Changing an antibody against a DUF2493 domain-containing protein

The target, a DUF2493 domain-containing protein from Enterobacterales: MRVLICAGRFYADIHSVTRVLDLYHQSIAISVVIHGGHQSLGGVIEGWARENSAHVVRYPANWSLYGKYAEIRRNLFMLEDSQPELLLAFPGGEDTADCIKLARNAGIKVIEVEI

The starting antibody Fv, with its heavy (HC) and light (LC) chains each numbered sequentially: VH: EVQLQQSGAELVRAGSSVKMSCKASGYTFTGANINWVKQRPGQGLEWIGYIDAGNGDTKYNEKFKGKTTLTVDKSSSTAYMQLRSLTSEDSAVYFCARTLLTHVIGRFDYWGQGTTLTVSS VL: DISMTQGTSSLSARLGDRVTISCRASQDIGILVNWYQQKPDGTVSLLIYYMDELHSGVPSRFSGSGSGTDYSLTISTLEQEDIATYFCQQSWDFPYTFGGGTKLEIK

Structure prediction before any mutation:
Amino acid sequence: MRVLICAGRFYADIHSVTRVLDLYHQSIAISVVIHGGHQSLGGVIEGWARENSAHVVRYPANWSLYGKYAEIRRNLFMLEDSQPELLLAFPGGEDTADCIKLARNAGIKVIEVEI
Amino acid sequence: EVQLQQSGAELVRAGSSVKMSCKASGYTFTGANINWVKQRPGQGLEWIGYIDAGNGDTKYNEKFKGKTTLTVDKSSSTAYMQLRSLTSEDSAVYFCARTLLTHVIGRFDYWGQGTTLTVSS
Amino acid sequence: DISMTQGTSSLSARLGDRVTISCRASQDIGILVNWYQQKPDGTVSLLIYYMDELHSGVPSRFSGSGSGTDYSLTISTLEQEDIATYFCQQSWDFPYTFGGGTKLEIK
Repeated sequence: MRVLICAGRFYADIHSVTRVLDLYHQSIAISVVIHGGHQSLGGVIEGWARENSAHVVRYPANWSLYGKYAEIRRNLFMLEDSQPELLLAFPGGEDTADCIKLARNAGIKVIEVEI
Repeated sequence: EVQLQQSGAELVRAGSSVKMSCKASGYTFTGANINWVKQRPGQGLEWIGYIDAGNGDTKYNEKFKGKTTLTVDKSSSTAYMQLRSLTSEDSAVYFCARTLLTHVIGRFDYWGQGTTLTVSS
Repeated sequence: DISMTQGTSSLSARLGDRVTISCRASQDIGILVNWYQQKPDGTVSLLIYYMDELHSGVPSRFSGSGSGTDYSLTISTLEQEDIATYFCQQSWDFPYTFGGGTKLEIK
């Protein structure tokens, strides 16, 4: 299963992220973990993937090329290129809300993880 | 080459129904949505809805929900639009247009030639 | 519903002119605007998607841009084959909606 993870820039609850990934991995094996290069959680997500023999695909925003549109362009490319089967959305701001909206419009299953 | 070939012009009486077709070729039919778009003479374009050619799921513009039924036949790679309870307001050119399922956001990358519907009283 | 407004319904220009066609969205739609060309024979083609991405086979004289809720299609050097009606379309939210169109004529 290909799983996309979105979270707020300052979301730092590594235990919650790891627990939710473990839960879904036990139910349906996660083969690919996809993320936007989250500064606080990126290393945790990638470490989890290594421990669970899952592939990692990272989609950083190109601020120098796209300026204020960098995140929306990254989200569109990320969704089109990686074709995630599930979005795990942790608490976040405007970029996370946009990612959720785009995934739902594309028919991707979205799980919003509660605080 | 991608082609969407639509059925011929229709002249029908008010109150009746019509079913028009959109035959796809040059791509994997079940890998796309087929959208339908209305254009009244001298006016802009209105999105009617789409059908997922793979699983048959539909999305309708609320304005057209009671008017329109979208279907597909996978074996012939053909999409259909039925319009019911026809009035003069339904006289228009109707286009089918493709959106690939791999394109997250709806853009209509290939269009049929249009089917002209004339509703007479 | 998100409305898309093309303030100019008809525009005349000379061959070789730079032409800009405007479109305004009723709310923030980010880069989720597409542009279509309808030739006089009724044929419709995609020109631009995601505000400024050229669709395959579209000549480089076409470009798109946007700022805020204002979007533009530009033809850098107008050619005879560019006689058409141009529509913007938003794909931010359902129902998808189109602008009213701008008919371009060459003098």

All structures and binding effects here are model predictions, and experiments might show something different.

1. The starting antibody is the first parent sequence. Its LC Asp52 (CDR-L2) forms a salt bridge with target Arg73, and LC Asp93 (CDR-L3) forms another with target Lys101. With tyrosine in place of Asp52 and asparagine in place of Asp93, do you think the target is held more firmly? Prediction: no, far less firmly. The complex cannot be modelled reliably, so its contacts are unknown. Removing negative charge opposite both basic residues probably hurts, though the changes cannot be judged separately.

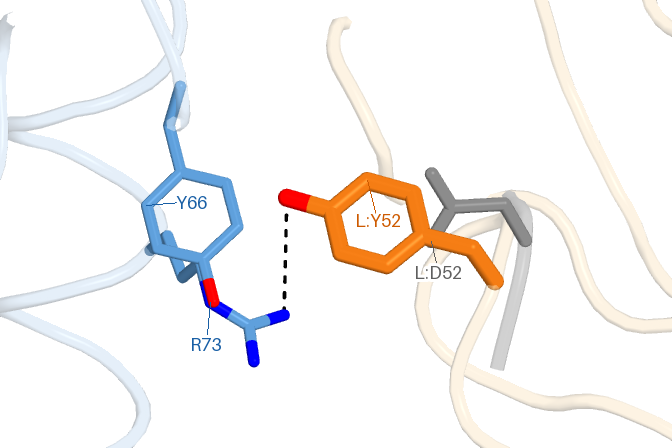
Tyrosine in place of LC Asp52 near target Tyr66 and Arg73, with the old side chain gray, the new one orange and target residues blue. The close-ups each come from a single predicted structure, whose polar contacts are dashed; the text counts only contacts that most of the models share.

2. HC Arg107 (CDR-H3) makes a salt bridge with target Glu80. Suppose we put tyrosine in place of Arg107: is that an upgrade for binding? Prediction: no, a downgrade. The tyrosine finds no lasting contact with the target, and its neutral ring presumably cannot make up for the lost charge pairing.

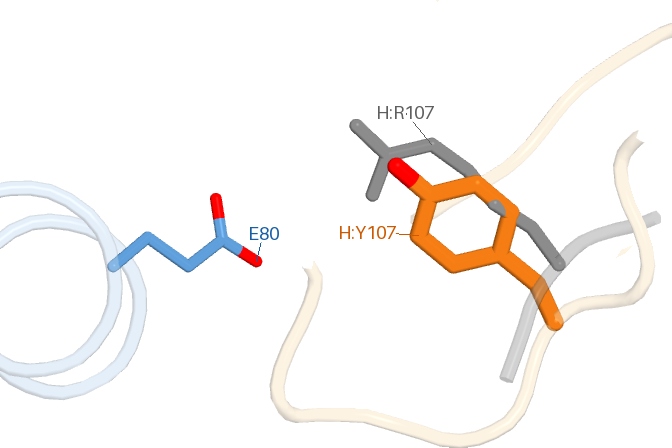
Tyrosine in place of HC Arg107, with target Glu80.

3. LC Tyr50 (CDR-L2) rests against target Leu76 and Glu80 and hydrogen-bonds to the latter, while LC Asp52 pairs with target Arg73. Should we expect leucine in place of Tyr50, together with glutamine in place of Asp52, to leave binding intact or change it? Prediction: change it, much for the worse. No trustworthy binding arrangement emerges. Leucine has no hydroxyl and glutamine no charge, so lost polar interactions are a plausible cause, but either change could be responsible.

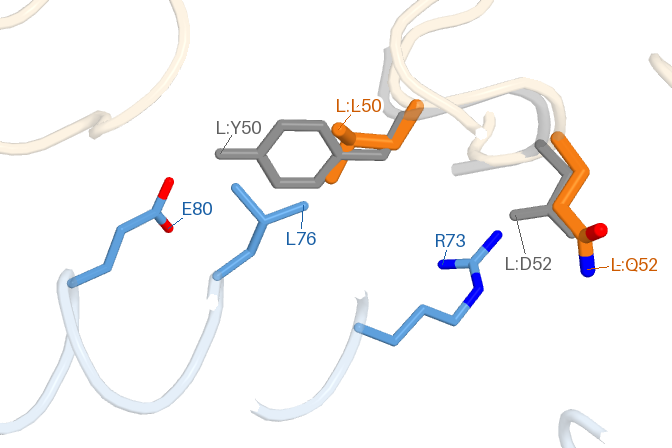
Leucine in place of LC Tyr50 and glutamine in place of LC Asp52, with target Arg73, Leu76 and Glu80.

4. LC Gly30 (CDR-L1) only grazes target Tyr69. How would you rate glutamine in place of Gly30 for binding? Prediction: beneficial, most likely. The glutamine lies against target Ile72, probably supplying packing surface that glycine lacks. Nearby contacts also shift: LC framework residues Ser67 and Gly68 engage target Tyr69 as LC Met51 leaves it, and LC Ile31 lets go of target Leu76. This design becomes the parent sequence.

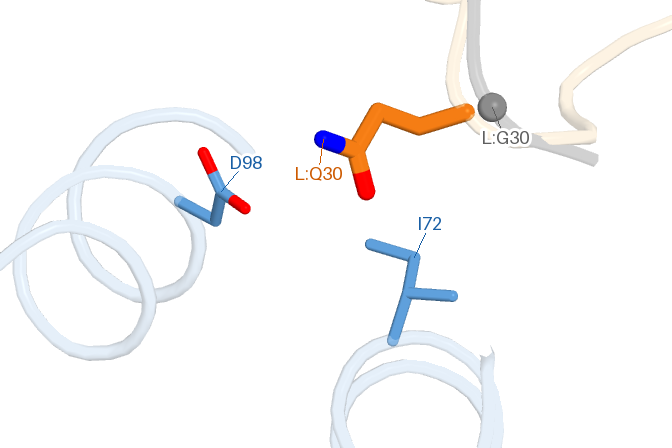
Glutamine in place of LC Gly30, with target Ile72 and Asp98.

5. LC Asp52 still forms its salt bridge with target Arg73. Is binding enhanced by proline in place of Asp52? Prediction: no, diminished. Proline only brushes the arginine. Every replacement tried here removes the negative charge, and this one, made alone, suggests that the salt bridge matters, although proline may also constrain the loop.

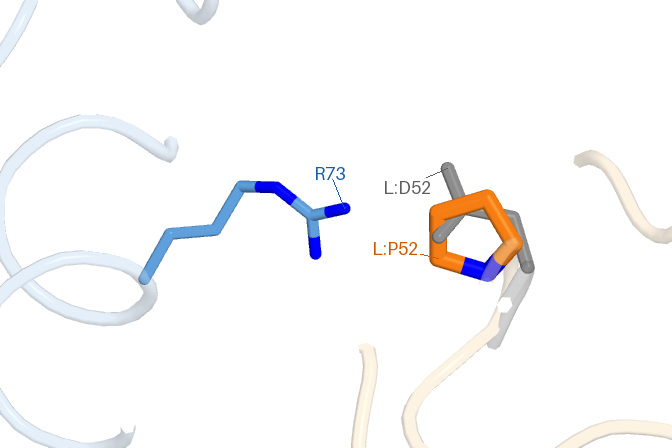
Proline in place of LC Asp52, with target Arg73.

6. Neither HC Asp52 (CDR-H2) nor HC Thr99 (CDR-H3) keeps steady contact with the target. If the antibody had asparagine in place of Asp52 and leucine in place of Thr99, would it hold on more firmly? Prediction: yes, more firmly. The new residues make no steady target contact either, so the contacts do not explain the gain, and neither change can take sole credit. Both join Gln30 of the LC in the parent sequence.

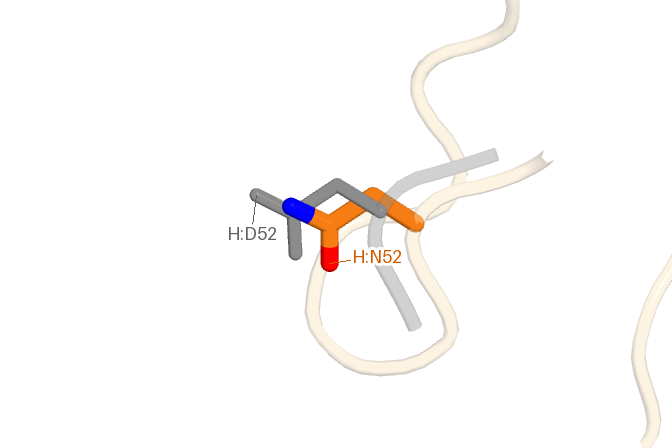
Asparagine in place of HC Asp52, with no target residue close enough to be drawn.

7. In the parent sequence, LC Tyr50 leans on target Leu76 and hydrogen-bonds to target Glu80. What is your guess: does glutamate in place of Tyr50 leave the target bound more firmly? Prediction: no, about as firmly. The glutamate still touches Leu76 and trades the hydrogen bond for a salt bridge with target Arg73. Elsewhere, the HC Val104 backbone hydrogen-bonds to Glu80, while HC Ile105 loses target Leu102. Gains and losses appear to cancel, and tyrosine stays.

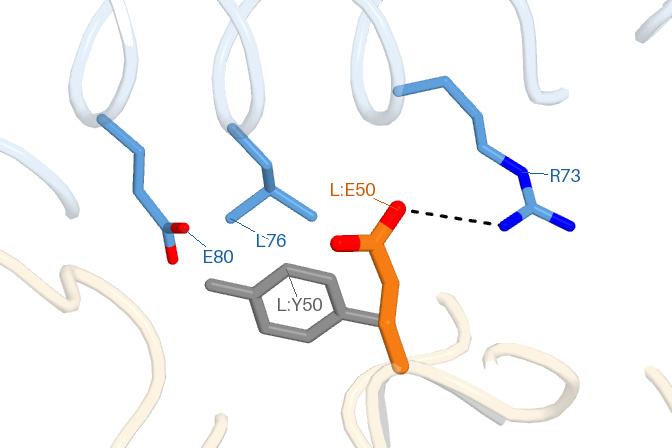
Glutamate in place of LC Tyr50, with target Arg73, Leu76 and Glu80.

8. LC Leu32 (CDR-L1) sits against target Leu76, and LC Phe94 (CDR-L3) against target Asn105. Suppose we swap in lysine in place of Leu32 and serine in place of Phe94: does that upgrade binding? Prediction: no, it is a large downgrade. The lysine forms a salt bridge with target Asp98, but the serine has no stable contact. The new charge pair seems a poor exchange for the lost nonpolar packing, though we cannot tell which change costs more.

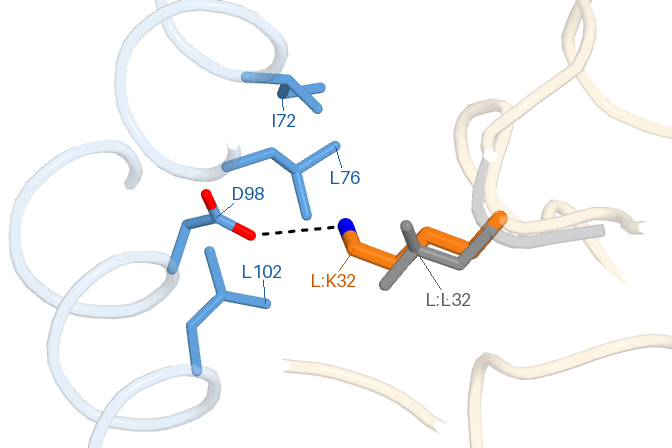
Lysine in place of LC Leu32, with target Ile72, Leu76, Asp98 and Leu102.

9. Consider LC Leu32 and its contact with target Leu76 on their own. Should alanine in place of Leu32 leave binding intact, or change it? Prediction: change it, for the worse. Alanine no longer keeps hold of the target, probably because it is too short. HC Val104 picks up target Leu76 and Leu102, but the HC Thr102 backbone loses its hydrogen bond to target Gln83, and LC Ser67 parts from target Tyr69.

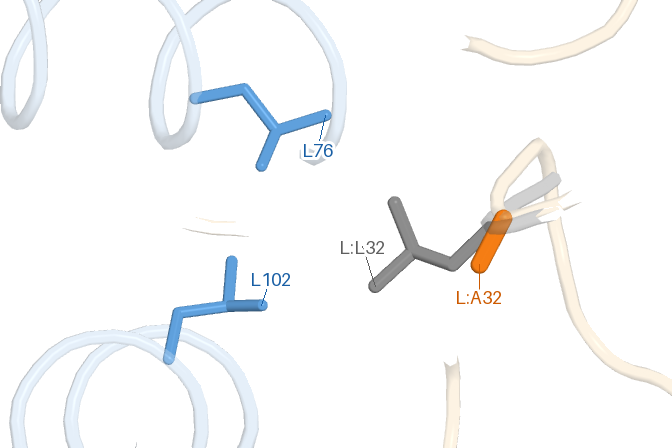
Alanine in place of LC Leu32, with target Leu76 and Leu102.

10. HC Val104 (CDR-H3) nestles against target Leu79, Glu80 and Ala106. How do you rate glycine in place of Val104 as a change to binding? Prediction: beneficial, most likely. Glycine itself only skims target Asn105 and Ala106. However, its neighbour HC Ile105 leaves target Leu76 and settles against those same residues, and LC Asp93 adds packing with target Lys101. A smaller, more flexible residue may let the loop seat better. The glycine is carried into the parent sequence.

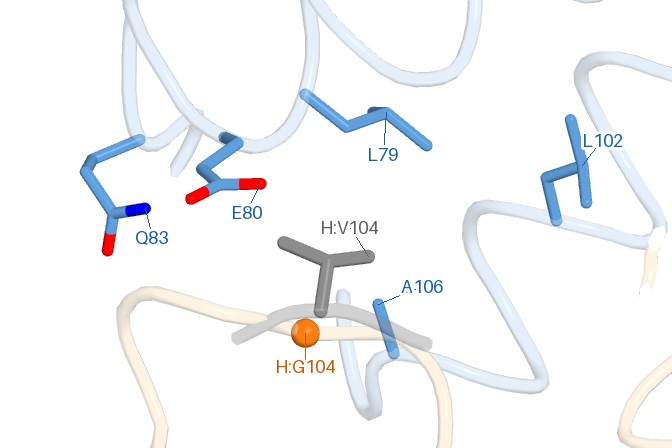
Glycine in place of HC Val104, with target Leu79, Glu80, Gln83, Leu102 and Ala106.

11. LC Gln30 lies against target Ile72. Does histidine in place of Gln30 enhance binding? Prediction: no, binding is essentially unaltered. Histidine makes only glancing contact with target Ile72 and Asp98, so close packing by this side chain may not be the whole reason that replacing glycine helps. The parent sequence keeps glutamine.

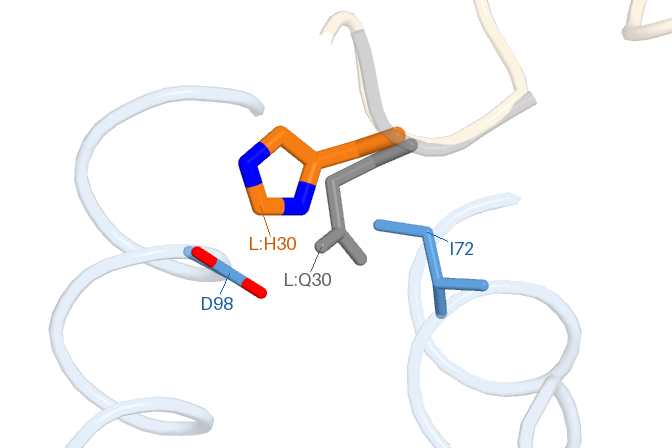
Histidine in place of LC Gln30, with target Ile72 and Asp98.

12. LC Leu32 still touches target Leu76. With phenylalanine in place of Leu32, would the antibody grip the target more firmly? Prediction: no, much less firmly. The ring reaches target Ile72, Leu76 and Leu102, yet LC Ser67 loses target Tyr69 and LC Asp93 no longer packs against target Lys101. Its bulk probably nudges the surrounding interface out of position. Taken with the alanine result, this suggests a site with a narrow size preference.

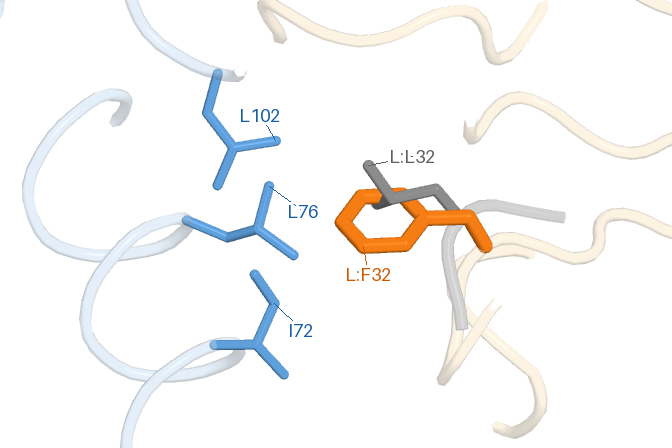
Phenylalanine in place of LC Leu32, with target Ile72, Leu76 and Leu102.

13. HC Ile105 (CDR-H3) now rests on target Leu102, Asn105 and Ala106. Do you suppose aspartate in place of Ile105 leaves the target more firmly bound? Prediction: no, far less firmly. Aspartate makes no lasting contact, likely because a carboxylate is ill suited to this largely nonpolar patch. HC His103 gains target Glu80, but HC Thr102 loses its hydrogen bond to target Gln83, and LC Trp92 slips off target Leu102.

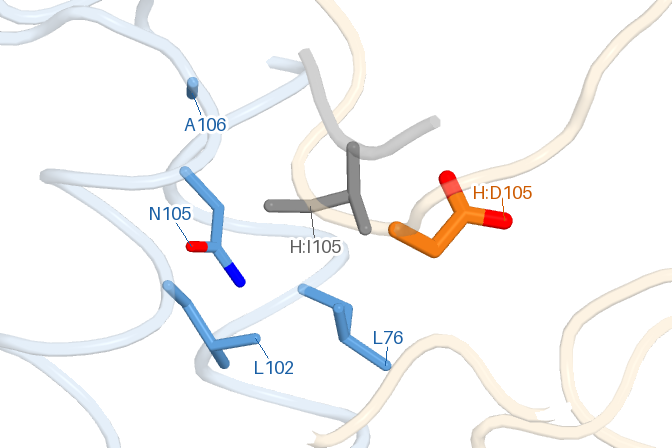
Aspartate in place of HC Ile105, with target Leu76, Leu102, Asn105 and Ala106.

14. HC Ile105 covers target Leu102, Asn105 and Ala106, while LC Leu32 meets target Leu76. Suppose we use asparagine in place of Ile105 and tyrosine in place of Leu32: is that an upgrade for binding? Prediction: no, a steep downgrade. Asparagine hardly reaches Leu102. Tyrosine contacts target Ile72, Leu76 and Leu102 and hydrogen-bonds to target Asp98, while LC Trp92 loses Leu102 and its backbone bond to Asn105. Earlier designs suggest that both polarity at HC 105 and bulk at LC 32 could hurt, but their shares cannot be separated.

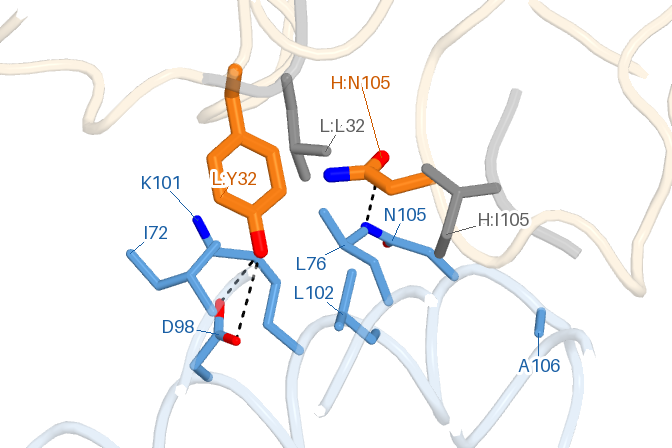
Tyrosine in place of LC Leu32 and asparagine in place of HC Ile105, with target Ile72, Leu76, Asp98, Lys101, Leu102, Asn105 and Ala106.

15. The parent sequence retains HC Ile105 against target Leu102, Asn105 and Ala106. Should we expect arginine in place of Ile105 to leave binding intact, or change it? Prediction: change it, greatly for the worse. Arginine keeps only the Asn105 contact, and LC Leu32 newly touches target Ile72. Since either charge fares badly here, the site probably needs isoleucine's compact, nonpolar surface.

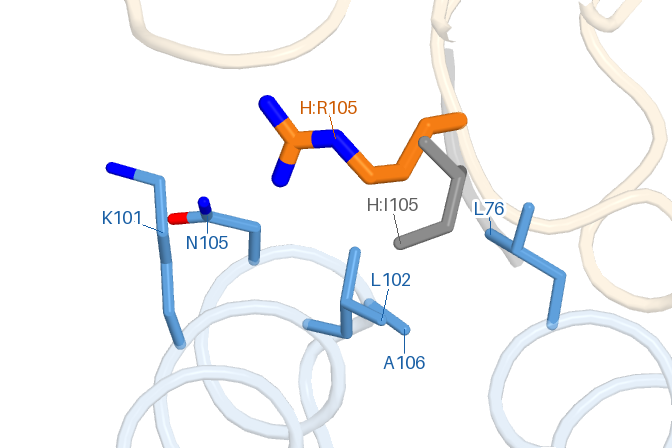
Arginine in place of HC Ile105, with target Leu76, Lys101, Leu102, Asn105 and Ala106.

Design 10 is the best overall, with a confidently modelled interface and far better predicted binding than the start. It carries LC Gln30 together with HC Asn52, Leu99 and Gly104: VH: EVQLQQSGAELVRAGSSVKMSCKASGYTFTGANINWVKQRPGQGLEWIGYINAGNGDTKYNEKFKGKTTLTVDKSSSTAYMQLRSLTSEDSAVYFCARLLLTHGIGRFDYWGQGTTLTVSS VL: DISMTQGTSSLSARLGDRVTISCRASQDIQILVNWYQQKPDGTVSLLIYYMDELHSGVPSRFSGSGSGTDYSLTISTLEQEDIATYFCQQSWDFPYTFGGGTKLEIK

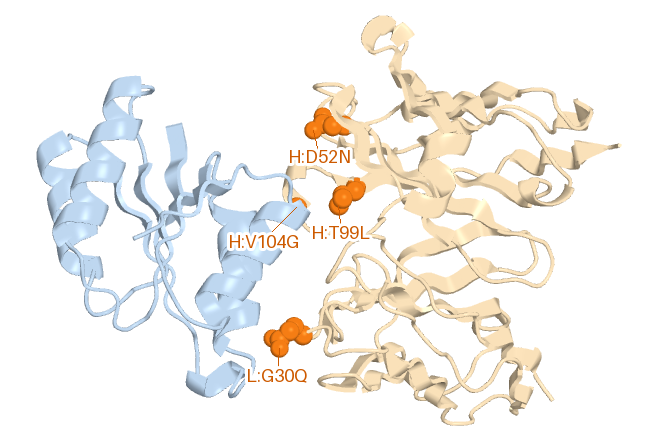
The whole final complex, with the target pale blue, the antibody pale orange and side chains that differ from the start shown as orange spheres.

So what does this target want? The predictions favor medium-sized, nonpolar side chains against its helices: leucine at LC 32 for target Leu76, and isoleucine at HC 105 for target Leu102, Asn105 and Ala106. They also favor complementary charges, with arginine at HC 107 facing target Glu80 and aspartate at LC 52 facing target Arg73. LC Asp93 and Phe94, which meet target Lys101 and Asn105, look worth keeping, though each is changed only alongside another residue. LC Ile31, Glu53 and Trp92 also help carry the modelled interface but go untested.

Glycine is favored over valine at HC 104, and glutamine or histidine over glycine at LC 30, while LC 50 accepts tyrosine or glutamate. HC Asn52 and Leu99 are favored as a pair, for reasons the contacts do not reveal. The predictions argue against breaking the salt bridges, placing charged or polar groups at HC 105, and shrinking LC 32 or giving it an aromatic ring, even when that ring touches more of the target.